# Nanobody substitutions against an archaeal PAS domain-containing protein

The target is a PAS domain-containing protein from Archaea.

Target sequence: MAKQESKTQHEELIKGVYEQLKEVLEESKQAIYIYYDDTHKICNQRFASLLGYKSVEEWSAVNKPFTEAFVNDESQEILVTTYRNAMEDKIGSDIEVSWKKKTGESVRTKVIMVPISHNGELLALHFISKI

Starting nanobody, numbered sequentially along the chain: QVQLVESGGGLVQPGGSLRLSCAASGFNFRFSDLTWVRQAPGKGPEWIATIYPFGLAKYADSTKGRFTISRDNAKNTLYLQMTSLKPEDTALYYCAFPGTGSEPSLGGAYRGPGTQVTVSS

The predicted pose of the binder on its target:
């Protein structure tokens, strides 16, 4: 009972965040992703395309740890550390990340990480631009 | 209050598998680094694996390829999937969390009481 209720709440949260941000996700000139955890992540098409995925659905369905799937080794620690600090302190932050594309190629970007709150849950909105 | 409670240990034959769980409460689970440590009789603690946010995981050489750390944020639960178990894996396994904003120190770590894993014929 508690297990089923918690899973449903997280699914509803991510769905609600998507619907609330749908206009921004679809219309932004920046690549954007939102990460709750490895099984609850969303992005816009620009981010999916930046990493060489055909669609948002293809990217979201990748069943691997986020850093293993998408982040080159040299950027994993800075991404994790910045995310943790931003979530704990609720302060926006700005870093450079080297991404792993589906093809195995790399792309380096600036990441602006912005904590947001939705229905009492804290999440990070990530704005991505090429360097 | 921070609380960590391990389960899933037991007696298993060599080559077998077990999944350990660590139920957590009292801290921001989703944002935390979470660690499995084991201690065999008469030996000091041995680090096994740490999982970070974004699913980043690091493993000790002794268990790399056989053990997988994971977490379920919906259940506030940390897992250790163990396969190809060997007698030398016999130990008390416990989860640990170093604390928010803490310097790395022995006095700042939180850990559970542990769950016993015994690998024997």
């Amino acid at each position: 009972m508690a297990k089923q209720e918690s899973k449903t709440q997280h699914e509803e949260l991510i769905k609600g965040v998507y619907e609330q941000l749908k206009e921004v996700l679809e219309e932004s000139k920046q690549a954007i992703y939102i990460y709750y955890d490895d099984t609850h992540k969303i992005c816009n098409q620009r981010f999916a395309s930046l990493l060489g995925y055909k669609s948002v659905e293809e990217w979201s369905a990748v069943n691997k740890p986020f850093t293993e799937a998408f982040v080159n080794d040299e950027s994993q620690e800075i991404l994790v550390t910045t995310y943790r600090n931003a979530m704990e302190d609720k302060i926006g932050s700005d870093i450079e990340v080297s991404w792993k594309k589906k093809t195995g190629e790399s792309v380096r970007t600036k990441v602006i990480m912005v904590p947001i709150s939705h229905n009492g849950e804290l999440l990070a909105l990530h704005f991505i631009s090429k360097i | 209050q921070v609380q960590l409670v391990e389960s899933g240990g037991g007696l298993v034959q060599p080559g077998g598998s077990l999944r350990l769980s660590c139920a957590a409460s009292g801290f921001n689970f989703r944002f935390s680094d979470l660690t499995w440590v084991r201690q065999a009789p008469g030996k000091g603690p041995e680090w096994i694996a740490t999982i970070y946010p974004f699913g980043l995981a690091k493993y000790a050489d002794s268990t790399k390829g056989r053990f997988t750390i994971s977490r379920d944020n919906a259940k506030n639960t940390l897992y250790l999937q163990m396969t190809s178990l060997k007698p030398e894996d016999t130990a008390l396994y416990y989860c640990a969390f170093p604390g928010t904003g803490s310097e790395p120190s022995l006095g700042g770590a939180y850990r559970g009481p542990g769950t016993q894993v015994t690998v024997s014929s």

All structures and binding outcomes here come from computed models of the complex, not from measurement.

## 1. R30S/F54L

In the starting binder, Arg30 of CDR1 forms a salt bridge with target Glu121 and contacts Tyr36, Tyr83 and Leu122. Phe54 of CDR2 sits among target Tyr35, Phe66, Leu79, Val80 and Tyr83. Should R30S/F54L be adopted, the target is predicted to be held more tightly, and this mutant becomes the running best.

Ser30 makes no lasting contact, while Leu54 loses target Phe66 but keeps the other nonpolar neighbours and the backbone hydrogen bonds to Thr67. Leucine may fit this pocket better, although the paired substitutions cannot be separated.

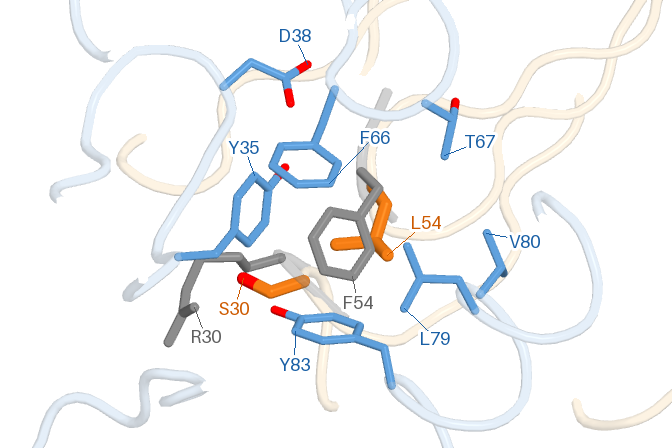
R30S/F54L near target Tyr35, Phe66, Leu79, Val80 and Tyr83, with old side chains gray, new ones orange and target residues blue. These views use one predicted model apiece and draw its polar contacts as dashes; only those that persist from model to model count as bonds in the text.

## 2. D33G/L54F

Binder Asp33 in CDR1 pairs with target Arg84, and Leu54 occupies the nonpolar pocket. Applied to the running best, D33G/L54F is predicted to be strongly detrimental to binding.

No reliable binding arrangement emerges. The pocket accepts phenylalanine in the starting design, so the lost salt bridge or the added flexibility of glycine may contribute.

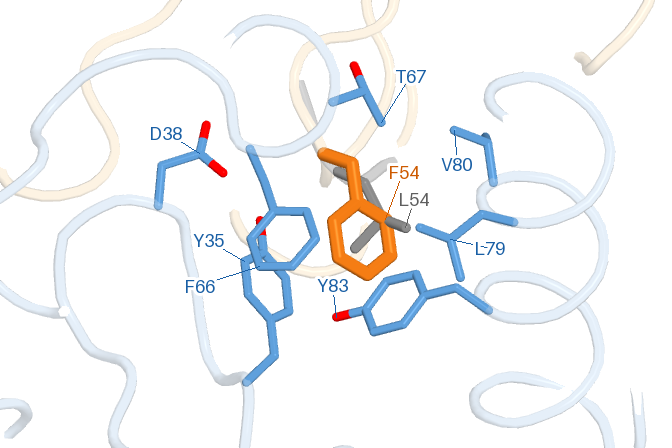
L54F among target Tyr35, Phe66, Leu79, Val80 and Tyr83.

## 3. Y52F/L54D

Binder Tyr52 in CDR2 rests on target Val80, which also lines the pocket around binder Leu54. Predicted engagement of the target by the Y52F/L54D mutant wanes sharply.

The binder cannot be placed with confidence. Burying a charged aspartate among nonpolar residues is probably costly, though removal of the tyrosine hydroxyl may also matter.

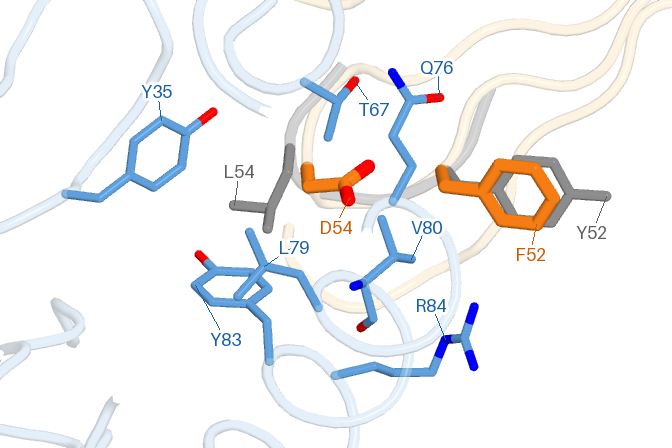
Y52F/L54D laid onto the earlier design's pose, near target Tyr35, Leu79, Val80 and Tyr83.

## 4. P53Y/G55F

In CDR2, Pro53 lies against target Val80 and Tyr83, while Gly55 only grazes target Asp38, Pro65 and Thr67. Should P53Y/G55F be adopted, the target is expected to be held far more weakly.

The modelled complex is too uncertain to assign contacts. Proline and glycine often shape tight turns, and bulky rings in their place may distort the loop or crowd the target.

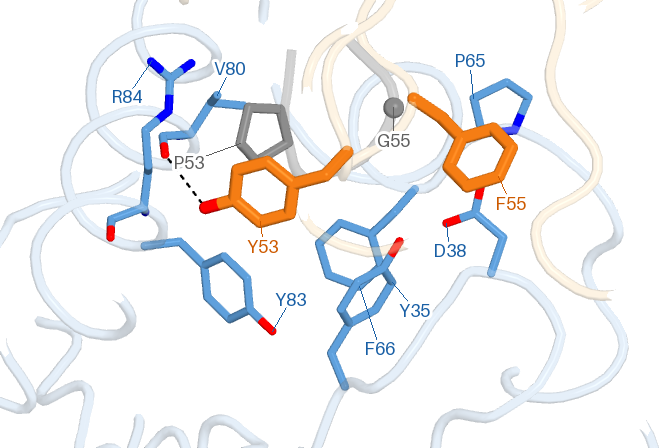
P53Y/G55F beside target Asp38, Pro65, Val80 and Tyr83.

## 5. Y52H/L56V

Binder Tyr52 and Leu56 of CDR2 both touch target Val80, and Leu56 also meets target Gln76 and forms a backbone hydrogen bond with Thr67. In this binder, Y52H/L56V is predicted to be highly damaging to binding.

The mutant has no dependable placement. Both new side chains are smaller and may cover the target helix around Val80 less well.

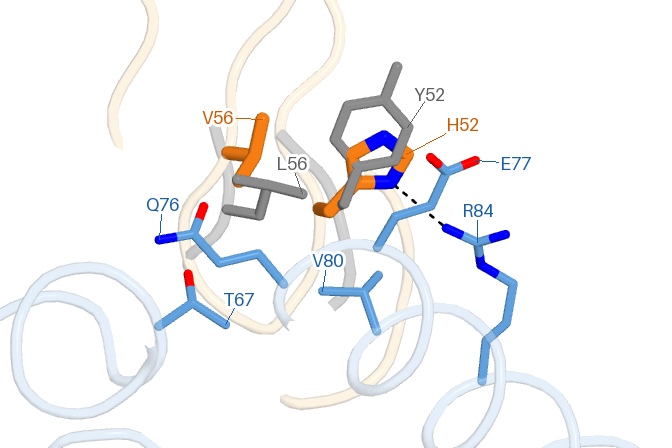
Y52H/L56V near target Thr67, Gln76 and Val80.

## 6. L56A

This substitution changes only binder Leu56, the neighbour of target Gln76 and Val80. Modelled engagement of the target by the L56A mutant falls steeply.

No trustworthy complex results. Alanine can still offer a backbone hydrogen bond, which suggests that the packing of the leucine side chain is what is missed.

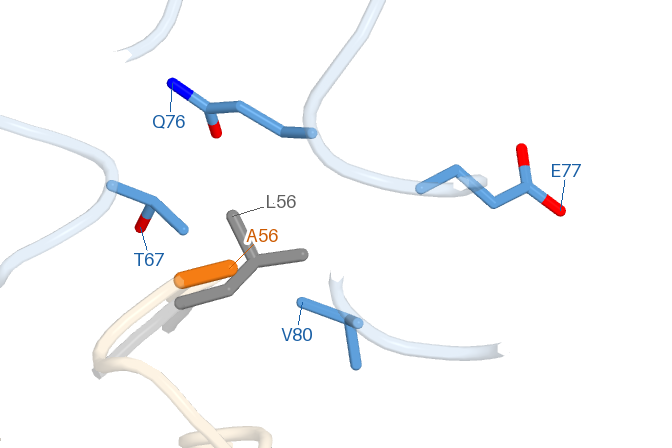
L56A facing target Thr67, Gln76, Glu77 and Val80.

## 7. L56Q

Binder Leu56, lying against target Gln76 and Val80, now becomes a polar residue of similar size. Should L56Q be adopted, the predicted hold on the target is much weaker.

Its position on the target is again unresolved. Together with the alanine result, this suggests that the site needs nonpolar character as well as bulk.

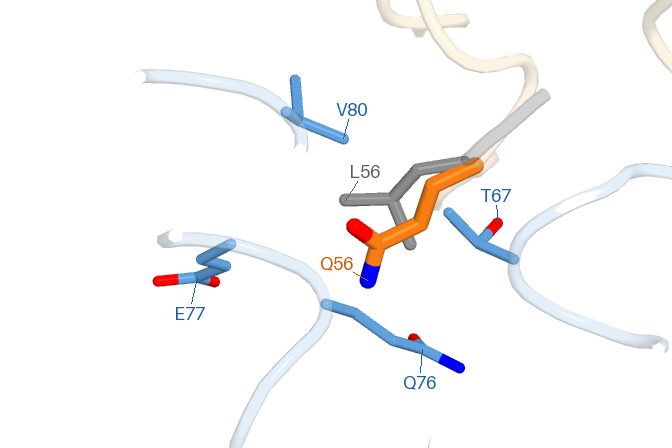
L56Q laid onto the earlier design's pose, beside target Thr67, Gln76, Glu77 and Val80.

## 8. S105G

Binder Ser105 in CDR3 has no persistent contact with the target. Applied to the running best, S105G is predicted to be roughly neutral for binding, and it is not carried forward.

Gly105 likewise finds no partner. Binder Arg19 and Lys75 no longer approach the like-charged target Lys3, but Lys75 also loses its packing there, so these effects may be small or may cancel.

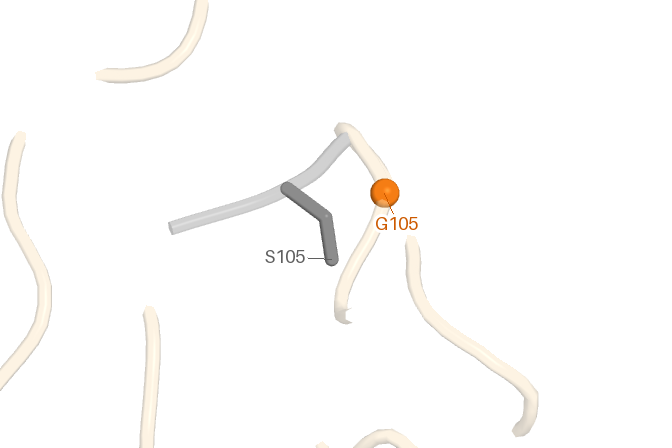
S105G, with no target residue near enough to be drawn.

## 9. S30R

Binder Ser30, which has no stable target partner, reverts to arginine. Predicted engagement of the target by the S30R mutant intensifies, making it the running best, with Leu54 retained.

Arg30 forms a salt bridge with target Glu121, lies along Tyr36, and hydrogen-bonds to Tyr83 and the backbones of Tyr36 and Leu122. This network probably explains the gain. Elsewhere, binder Asn73 and Ala74 gain hydrogen bonds to target Asp37 and Ser6, while binder Phe31 and Ala74 lose packing with target Tyr83 and His10. The mutant differs from the start only by F54L, which isolates that substitution as favorable.

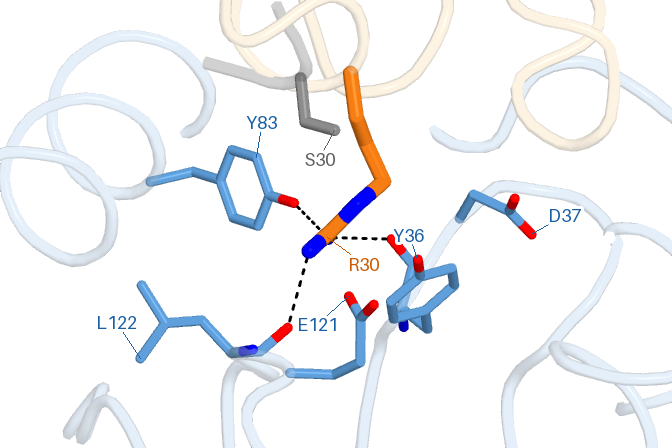
S30R among target Tyr36, Asp37, Tyr83, Glu121 and Leu122.

## 10. F31I/D33S

In CDR1, Phe31 touches target Met87 and Leu122, and Asp33 forms the salt bridge with target Arg84. Should F31I/D33S be adopted, the target is expected to be held more tightly, and both substitutions join the running best.

Ile31 keeps only target Met87, and Ser33 makes no lasting contact, so local contacts do not explain the gain. The binder may instead settle differently: its Arg30 gains packing with target Asp37, its Tyr52 with Val80, and its CDR3 Gly101 gains a backbone hydrogen bond to Glu88.

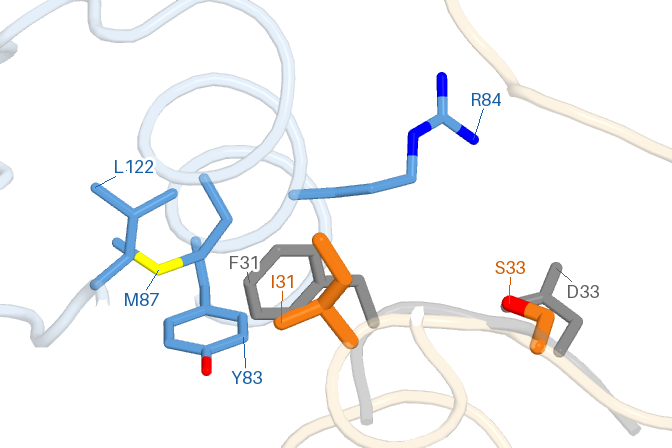
F31I/D33S near target Tyr83, Arg84, Met87 and Leu122.

## 11. I31R/Y52K

Binder Ile31 and Tyr52 cover target Met87 and Val80, respectively. Applied to this binder, I31R/Y52K is predicted to be severely detrimental to binding.

No credible arrangement is found. Each substitution brings a positive charge to a nonpolar patch, and either could be responsible.

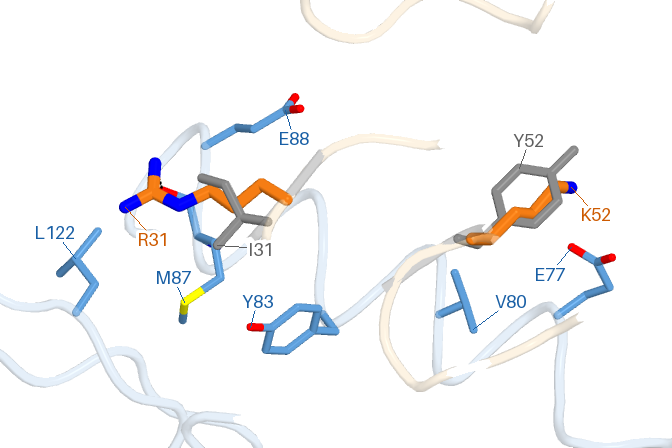
I31R/Y52K near target Val80, Tyr83 and Met87.

## 12. R30I/S102H

Binder Arg30 holds the polar network around target Glu121, whereas Ser102 in CDR3 has no regular partner. Computed engagement of the target by the R30I/S102H mutant wanes greatly.

Ile30 retains only packing with target Tyr36, and His102 gains no stable contact. Loss of the arginine's salt bridge and hydrogen bonds is the likelier cause.

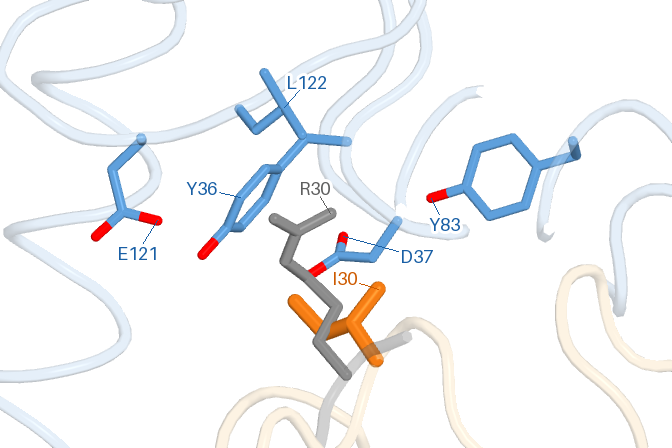
R30I beside target Tyr36, Asp37, Tyr83, Glu121 and Leu122.

## 13. R30W/I31M

Binder Arg30 links target Tyr36, Tyr83, Glu121 and Leu122, and the adjacent Ile31 touches target Met87. Should R30W/I31M be adopted, the target is predicted to be held far more weakly.

Trp30 lies against target Tyr83 and Met87, and Met31 against target Met87 and Glu88. The new packing apparently cannot replace the lost polar bonds.

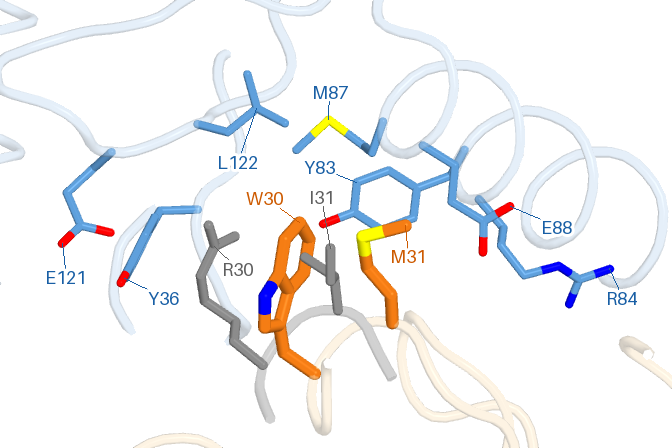
R30W/I31M near target Tyr36, Tyr83, Met87, Glu88 and Glu121.

## 14. I31Q/K58D

Binder Ile31 rests on target Met87, and Lys58 of CDR2 forms a salt bridge with target Glu77. In the running best, I31Q/K58D is predicted to be very harmful to binding.

The new contacts cannot be reliably assigned. Asp58 would probably repel target Glu77, and the polar Gln31 may suit target Met87 poorly.

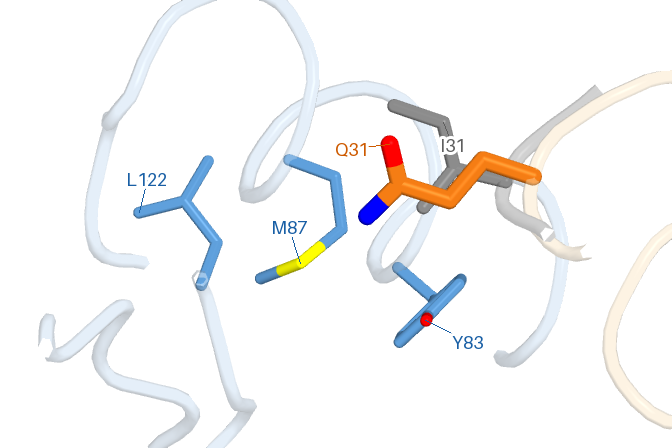
I31Q beside target Tyr83, Met87 and Leu122.

## 15. R30K

Binder Arg30, the partner of target Glu121 and the surrounding hydrogen-bonding groups, becomes lysine, which is also positive. Predicted engagement of the target by the R30K mutant wanes, and the running best stands.

Lys30 still hydrogen-bonds to target Tyr83 and the Tyr36 backbone but loses Glu121, Leu122 and Asp37. The target contacts of binder Tyr52 and Gly101 also lapse. Charge alone seems insufficient without the reach and branched hydrogen-bond donors of arginine.

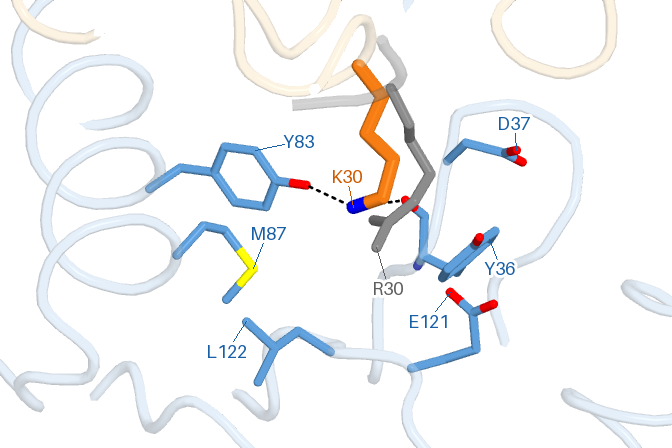
R30K among target Tyr36, Asp37, Tyr83, Glu121 and Leu122.

## The overall best design and the target's preferences

The overall best is mutant 10, which carries F31I/D33S/F54L relative to the start and is predicted to bind far better.

Final sequence: QVQLVESGGGLVQPGGSLRLSCAASGFNFRISSLTWVRQAPGKGPEWIATIYPLGLAKYADSTKGRFTISRDNAKNTLYLQMTSLKPEDTALYYCAFPGTGSEPSLGGAYRGPGTQVTVSS

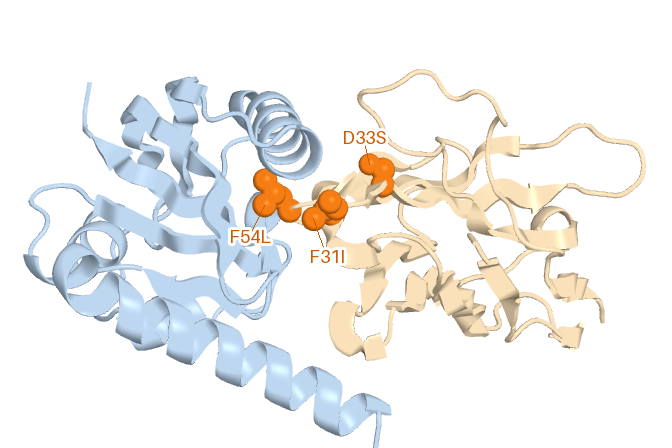
The final complex, with the target pale blue, the binder pale orange and the F31I/D33S/F54L side chains as orange spheres.

The predictions favor a binder that combines a polar anchor in CDR1 with a nonpolar surface in CDR2. The anchor is arginine at position 30, which reaches target Glu121, Tyr83 and the backbones of Tyr36 and Leu122. In CDR2, leucine is preferred at 54, in the pocket of target Tyr35, Phe66, Leu79, Val80 and Tyr83, and at 56, against target Gln76 and Val80. Both leucines also form backbone hydrogen bonds with target Thr67.

Other preferences rest on paired substitutions and are less certain. The models favor binder Ile31 on target Met87 together with Ser33, so the salt bridge to target Arg84 appears dispensable. They also favor keeping binder Tyr52, Pro53 and Gly55, and the positive Lys58 opposite target Glu77. They disfavor replacing binder Arg30, making position 56 small or polar, crowding the CDR2 turn with rings, and placing charges against the target's nonpolar patches.